The target was the antibiotic biosynthesis monooxygenase from Micromonospora.

Target sequence: MADAAIEAGQRYEDQVLALLPRHGGRVERRLRTDDAGTEVHVIRFDDRAGYEGFLVDPQRVALRAELGDAAPHTQVLEVHEV

Starting minibinder sequence: MILLQRTALNVSEARKEKAARLSAEALRSLGEKRVVLTIIYEDKEPGVTVEVTLEGMLEFFRRYDFRKRASQ

Folding the sequences together gives this model.
Amino acid sequence: MADAAIEAGQRYEDQVLALLPRHGGRVERRLRTDDAGTEVHVIRFDDRAGYEGFLVDPQRVALRAELGDAAPHTQVLEVHEV
Amino acid sequence: MILLQRTALNVSEARKEKAARLSAEALRSLGEKRVVLTIIYEDKEPGVTVEVTLEGMLEFFRRYDFRKRASQ
């Protein structure tokens, strides 16, 4: 029963990350903790406009709305190479 | 544009350490010794710019709790 939330979250991530290509994005790394409760992704977009379009993608918005309060906490850092 | 994204469904104190190690691993895989991070939250939180070295990456992620800032 507790693992059902992890499975739903993984399905959510699978579905949301699949939207990246139409916004010029792709997952370069997808890492998961051994308990599957946390994922870390390295994502590359061709430009910022693609990322902004991804955030407001109606399918992404609908997927998050389906989960409601169960939606994963998502934190994002932009990486600048020096 | 390169993003490091962390998602958390079930977070405990023990899982915070694993998540920090995974975040540092992801950044190291880019092959750079130094990166500058700008923290972007979906919740319209102001970004914080941090310069992180390879040696400091793990400690940075241990100290910076993304979940707490996203919940504000």

All structures and changes in binding described here were computed predictions, not measurements.

The first design carried E25->S and was expected to be a far weaker binder than the start. E25, in the binder's first helix, had rested against target L31; with serine there, the binder could not be placed reliably on the target. Serine may have been too short to cover the leucine as glutamate's carbon chain did, and it is also less suited to a helix.

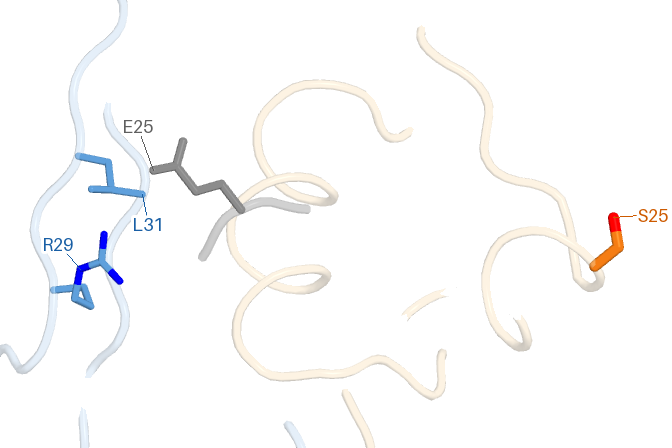
E25->S laid onto the earlier pose, with the old side chain gray, the new one orange and target R29 and L31 blue. The close-ups each come from a single predicted structure, whose polar contacts are dashed; the discussion ignores those that don't recur across predictions.

L4->D + E32->R also came out far behind the start in the prediction. On the binder's first strand, L4 had touched target V40 and made a backbone hydrogen bond with target L77, while binder E32 lay in a loop beside target E81. The variant had no dependable pose. Putting aspartate's charge on a hydrophobic surface was a plausible cause, although the two substitutions were not separated.

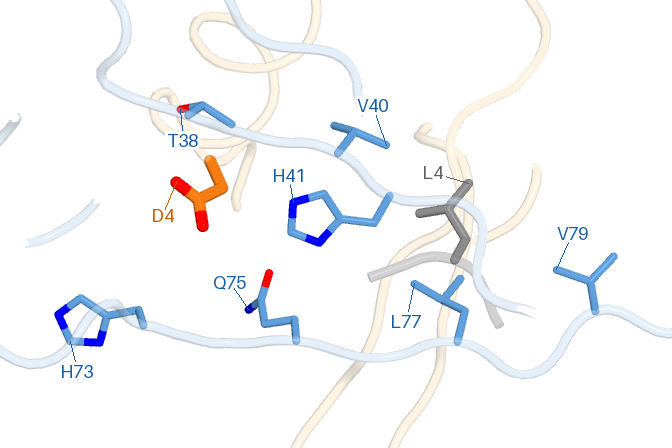
L4->D overlaid on the earlier pose, near target V40, L77 and V79.

V36->R was superior to the start by the score and became the running best. In the binder's second strand, valine had formed a backbone hydrogen bond with target H80 and leaned on target V82. Arginine preserved both interactions and also lay against H80, suggesting that its longer side chain covered more of the target's strand. Elsewhere, binder T7 gained a hydrogen bond to target E13, and binder E42 lost its salt bridge with target R60.

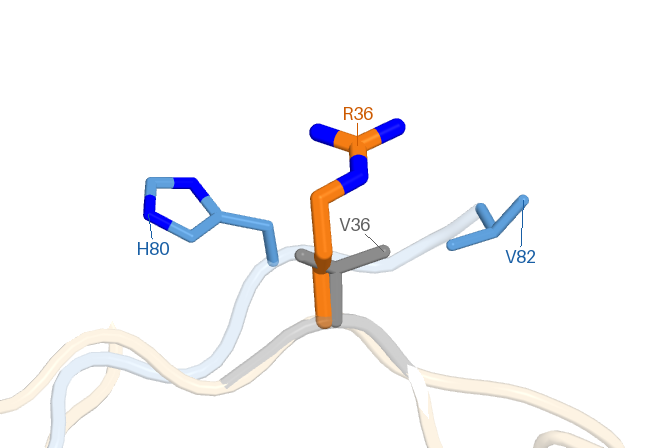
V36->R beside target H80 and V82.

Adding R34->K made no appreciable difference in the prediction, and it was not kept. Lysine met target V82 from the binder's second strand, just as arginine had. Both residues carry a positive charge on a long carbon chain, so either could presumably supply this nonpolar contact.

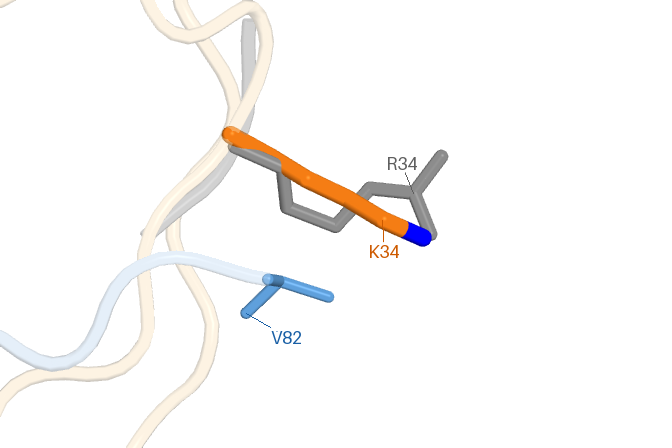
R34->K next to target V82.

The E32->H design was level with the running best by the score and did not replace it. The binder's loop glutamate had sat close to the similarly charged target E81, and histidine maintained that contact without the negative charge. Relieving a repulsion might seem useful, but this one was perhaps mild, or the benefit was offset by other changes, such as the lost hydrogen bond between binder T7 and target E13.

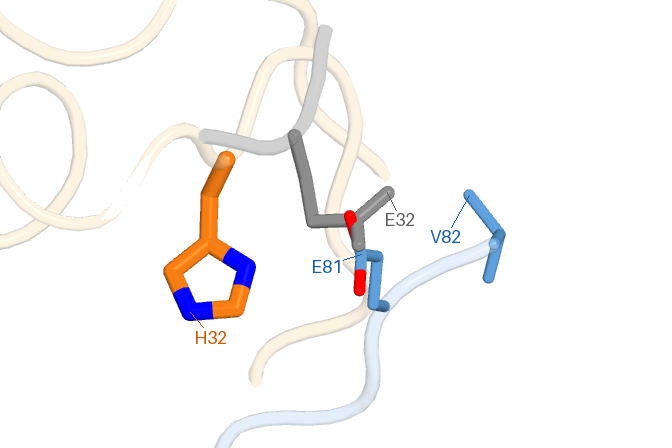
E32->H with target E81 and V82.

M1->H was expected to hurt binding. At the beginning of the binder's first strand, methionine had nestled against target R48, Y51 and E78 while its backbone bonded to target F45. Histidine retained most of this, reached target D47 and formed a hydrogen bond to E78, but it no longer touched Y51. A flexible, nonpolar side chain against that aromatic ring was apparently worth more than the new polar interaction.

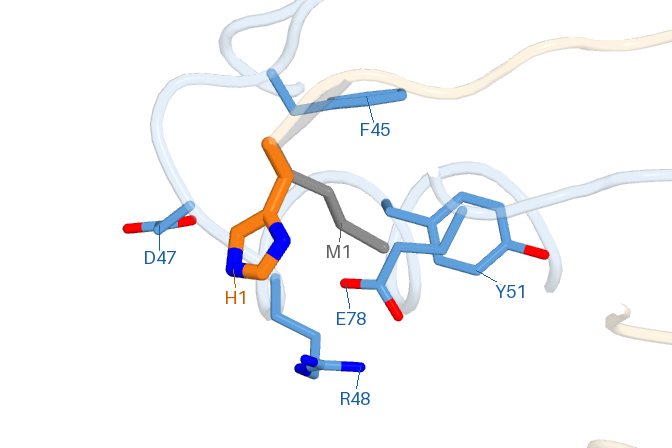
M1->H among target F45, D47, R48, Y51 and E78.

With M1->E + E25->Q, the design was inferior to the running best by the score. Binder Q25 still touched target L31, but the pose moved. Binder E1 left methionine's site and formed salt bridges with target R26 and R44, close to the negative charge of target D46. The backbone bond to target F45 passed to binder I2, which lost its hold on target V79. This looked like a slip in strand pairing that the new salt bridges did not repay, though neither substitution was tested alone.

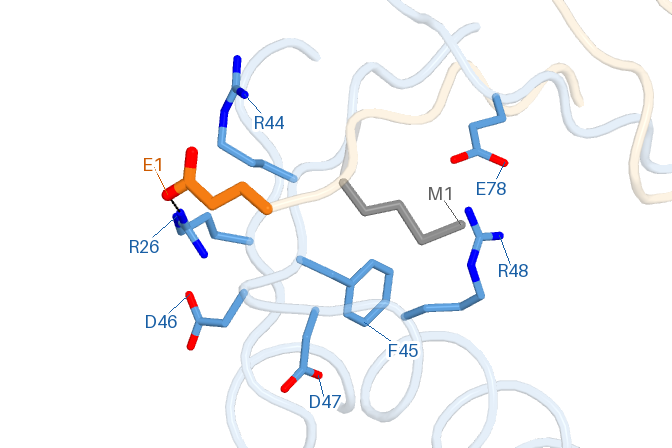
M1->E with nearby target residues, including R26, R44, F45 and D46.

R6->V + D65->G came out ahead in the prediction, and both substitutions joined V36->R in the running best. On the binder's first strand, valine kept arginine's contact with target V40 and its backbone bond to target Q75, while giving up target T38. Binder D65, in a loop, had made a backbone hydrogen bond with Q75, which glycine only grazed. Binder L4 also gained contact with target L77, and binder Q5 bonded to target E13. A compact, strand-favoring valine or a more flexible loop could have eased the fit; the credit belonged to the pair.

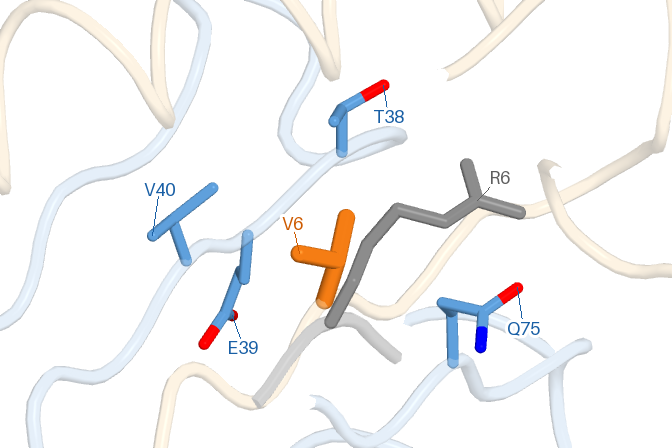
R6->V alongside target T38, E39, V40 and Q75.

The design with I2->R + R15->N was expected to be a weaker binder than this running best. Binder I2 had contacted target R44 and V79, with a backbone bond to V79, whereas R2 only skimmed target R44, F45 and D46. In the binder's first helix, N15 replaced arginine's salt bridge to target D35 with a hydrogen bond. The binder shifted, so that its L3 paired with target F45 in place of its M1, and M1 lost target R48 and Y51. The altered strand alignment probably accounted for the decline.

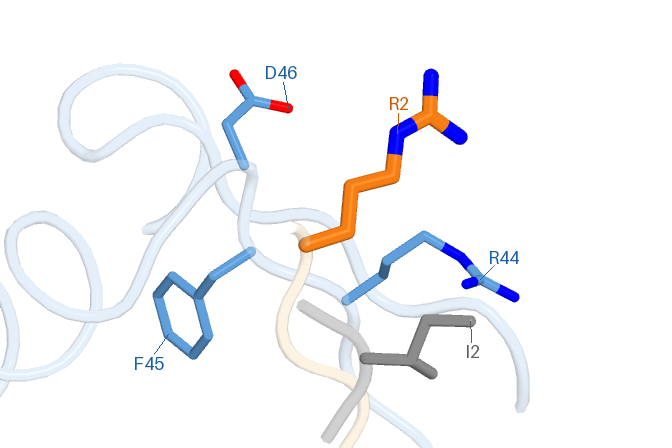
I2->R near target R44, F45 and D46, with the old binder laid onto the new pose.

R15->N alone was expected neither to help nor to hurt, and the running best stood. Arginine had formed a salt bridge with target D35, touched target G37 and hydrogen-bonded to target T38; asparagine merely brushed T38. Those interactions seemed to contribute little overall, as often happens when polar groups can bond with water instead. This substitution by itself therefore did not explain the preceding result.

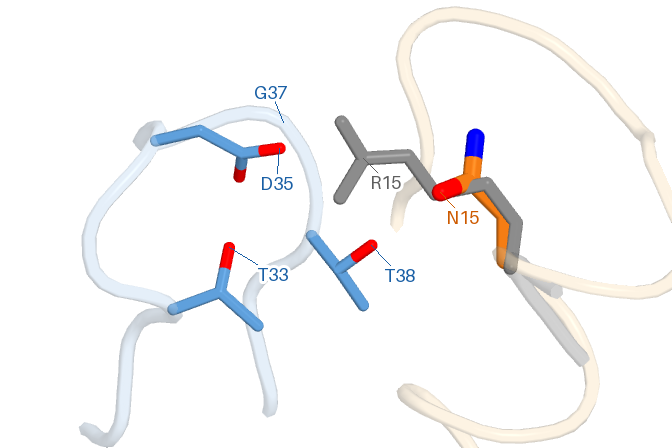
R15->N facing target T33, D35, G37 and T38.

L4->I + F60->W fell behind in the prediction. Binder L4 had lain against target V40 and L77; isoleucine kept the backbone bond to L77, but its side chain met target V79 instead. In the binder's second helix, tryptophan touched L77 as phenylalanine had. Both substitutions preserved hydrophobic character, which pointed to shape as the problem, whether isoleucine's branching near the backbone, tryptophan's bulk or both.

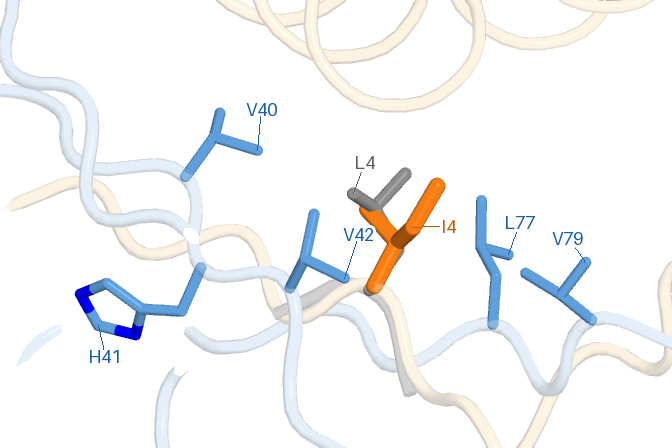
L4->I amid target V40, H41, V42, L77 and V79.

On its own, I2->R was expected to help, and it was carried into the running best. Arginine retained isoleucine's side-chain contact and backbone bond with target V79, reached target V42 and formed salt bridges with target E28 and E81. Those acidic partners apparently outweighed the nearby positive charge of target R44. The same substitution had accompanied a shifted pose when paired with R15->N, so the effects of the two did not simply add.

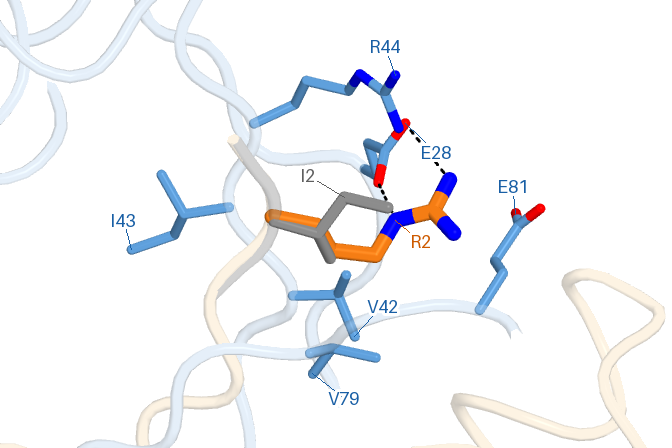
I2->R surrounded by target E28, V42, R44, V79 and E81.

V6->S left the prediction essentially unchanged and was not adopted. Serine preserved the first strand's backbone bond to target Q75 but lost valine's contact with target V40. That side-chain contact thus appeared dispensable, hinting that the earlier gain from R6->V + D65->G owed more to removing arginine, or to the loop substitution, than to valine itself.

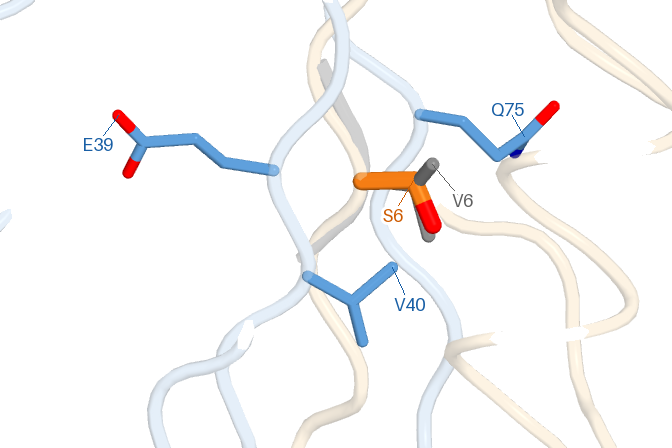
V6->S close to target E39, V40 and Q75.

By the score, E32->D was inferior to the running best. Glutamate had reached from the binder's loop to target E81 despite their like charges, while the shorter aspartate made no consistent contact with the target. Since histidine had touched E81 without penalty, reach may have mattered more than charge here. A backbone hydrogen bond between nearby binder S29 and target R29 also disappeared.

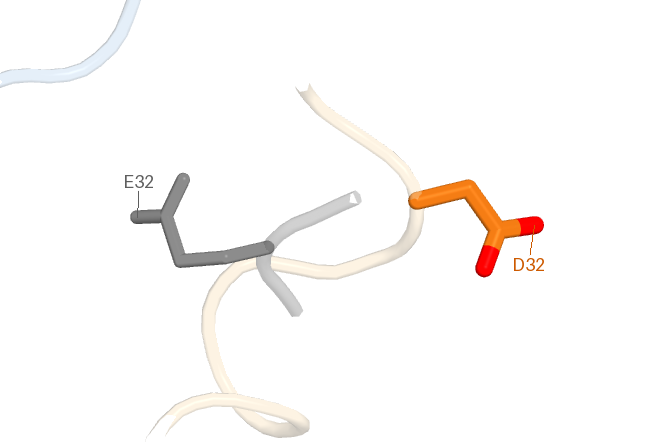
E32->D with the old binder laid onto the new pose and no target residue near enough to draw.

L22->G + L37->V was expected to hurt binding severely. From the binder's first helix, L22 had covered target L31, R32, T33, T38 and V40, while L37 on its second strand had pressed against target L77 and V79. No trustworthy arrangement of the complex emerged for the variant. Both substitutions removed hydrophobic bulk, and glycine could also have loosened the helix, but their shares of the loss remained unknown.

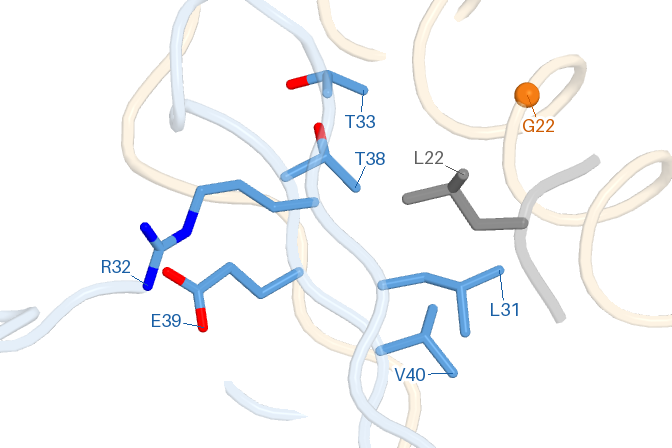
L22->G superimposed on the earlier pose, by target L31, R32, T33, T38 and V40.

R15->A came out about even with the running best in the prediction and was not retained. Alanine gave up the salt bridge to target D35, the contact with target G37 and the hydrogen bond to target T38, which it scarcely reached. Binder K18, a helical turn away, picked up a salt bridge to D35 and may have compensated. As with asparagine, the result suggested that the binder did not need arginine here.

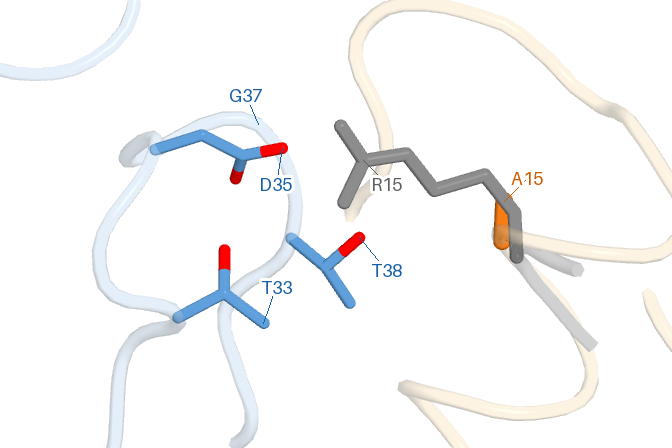
R15->A opposite target T33, D35, G37 and T38.

The E32->Q design was expected to bind about as well as the running best, which stayed in place. Glutamine kept the loop's contact with target E81 and exchanged the like-charge pairing for a hydrogen bond. The contacts did not explain why this brought no gain. Still, the result fitted the idea that reach mattered, since glutamine has the same length as glutamate.

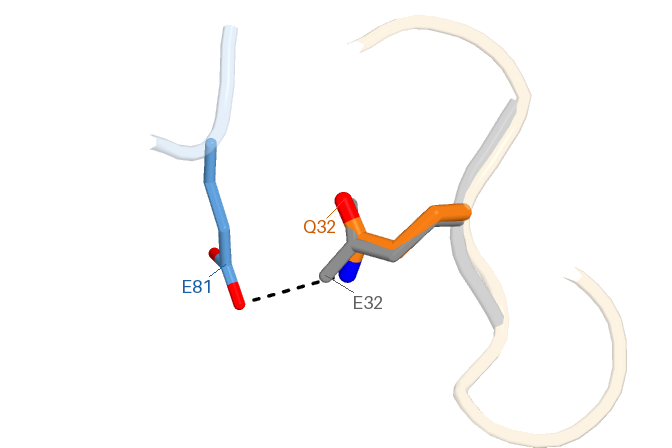
E32->Q adjacent to target E81.

L9->G was neither superior nor inferior by the score and was left out. In the loop after the binder's first strand, leucine had touched target I6 and G37. Glycine lost that packing but held on to the backbone hydrogen bond with G37, so the main chain seemed to supply what was needed at this position.

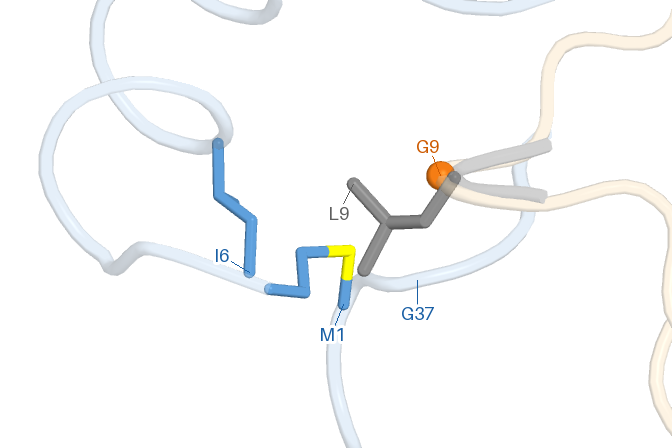
L9->G in the vicinity of target M1, I6 and G37.

S23->E came out far behind the running best in the prediction. The small serine in the binder's first helix had only just reached target V40, whereas glutamate pressed against it. Binder L9 also lost its packing against target G37, and binder R15 its hydrogen bond to target T38. The added contact probably carried a heavy cost, because crowding a carboxylate against a valine strips away its water without offering a polar partner.

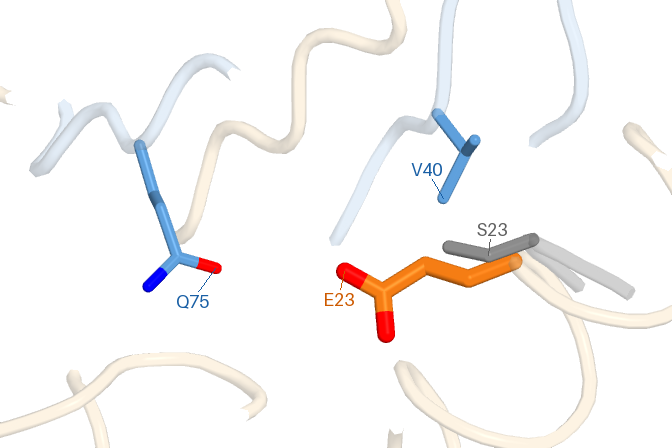
S23->E together with target V40 and Q75.

The best design overall carried I2->R + R6->V + V36->R + D65->G. It was expected to be a far stronger binder than the start, and its interface was modelled with confidence.

Its sequence: MRLLQVTALNVSEARKEKAARLSAEALRSLGEKRVRLTIIYEDKEPGVTVEVTLEGMLEFFRRYGFRKRASQ

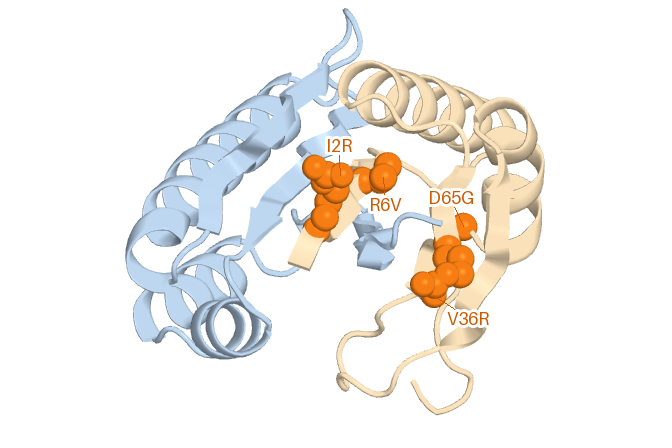
The whole final complex, with the target pale blue, the binder pale orange and side chains that differ from the start as orange spheres.

For this target, the predictions favored a binder whose first strand, residues 1 to 8, paired through its backbone with target E39 to F45 on one side and target H73 to V79 on the other. Along that binder strand, they preferred methionine at position 1 against target Y51, and arginine at position 2 within reach of target E28 and E81. On the binder's second strand, they favored a long arginine at position 36 beside target H80 and V82. Smaller residues at binder positions 6 and 65 helped as a pair.

The best designs also kept binder L4, L22, L37 and F60 over the hydrophobic surface formed by target L31, V40, L77 and V79, although the evidence for each came from paired substitutions. Binder position 25 seemed to need enough length to meet target L31, and position 32 enough to meet target E81. Binder positions 6, 9, 15 and 34 tolerated the single substitutions tried. The predictions argued against shifting the strand pairing, trimming or reshaping the hydrophobic side chains, and bringing a negative charge up to target V40, most clearly from binder position 23, where small, neutral serine fared far better.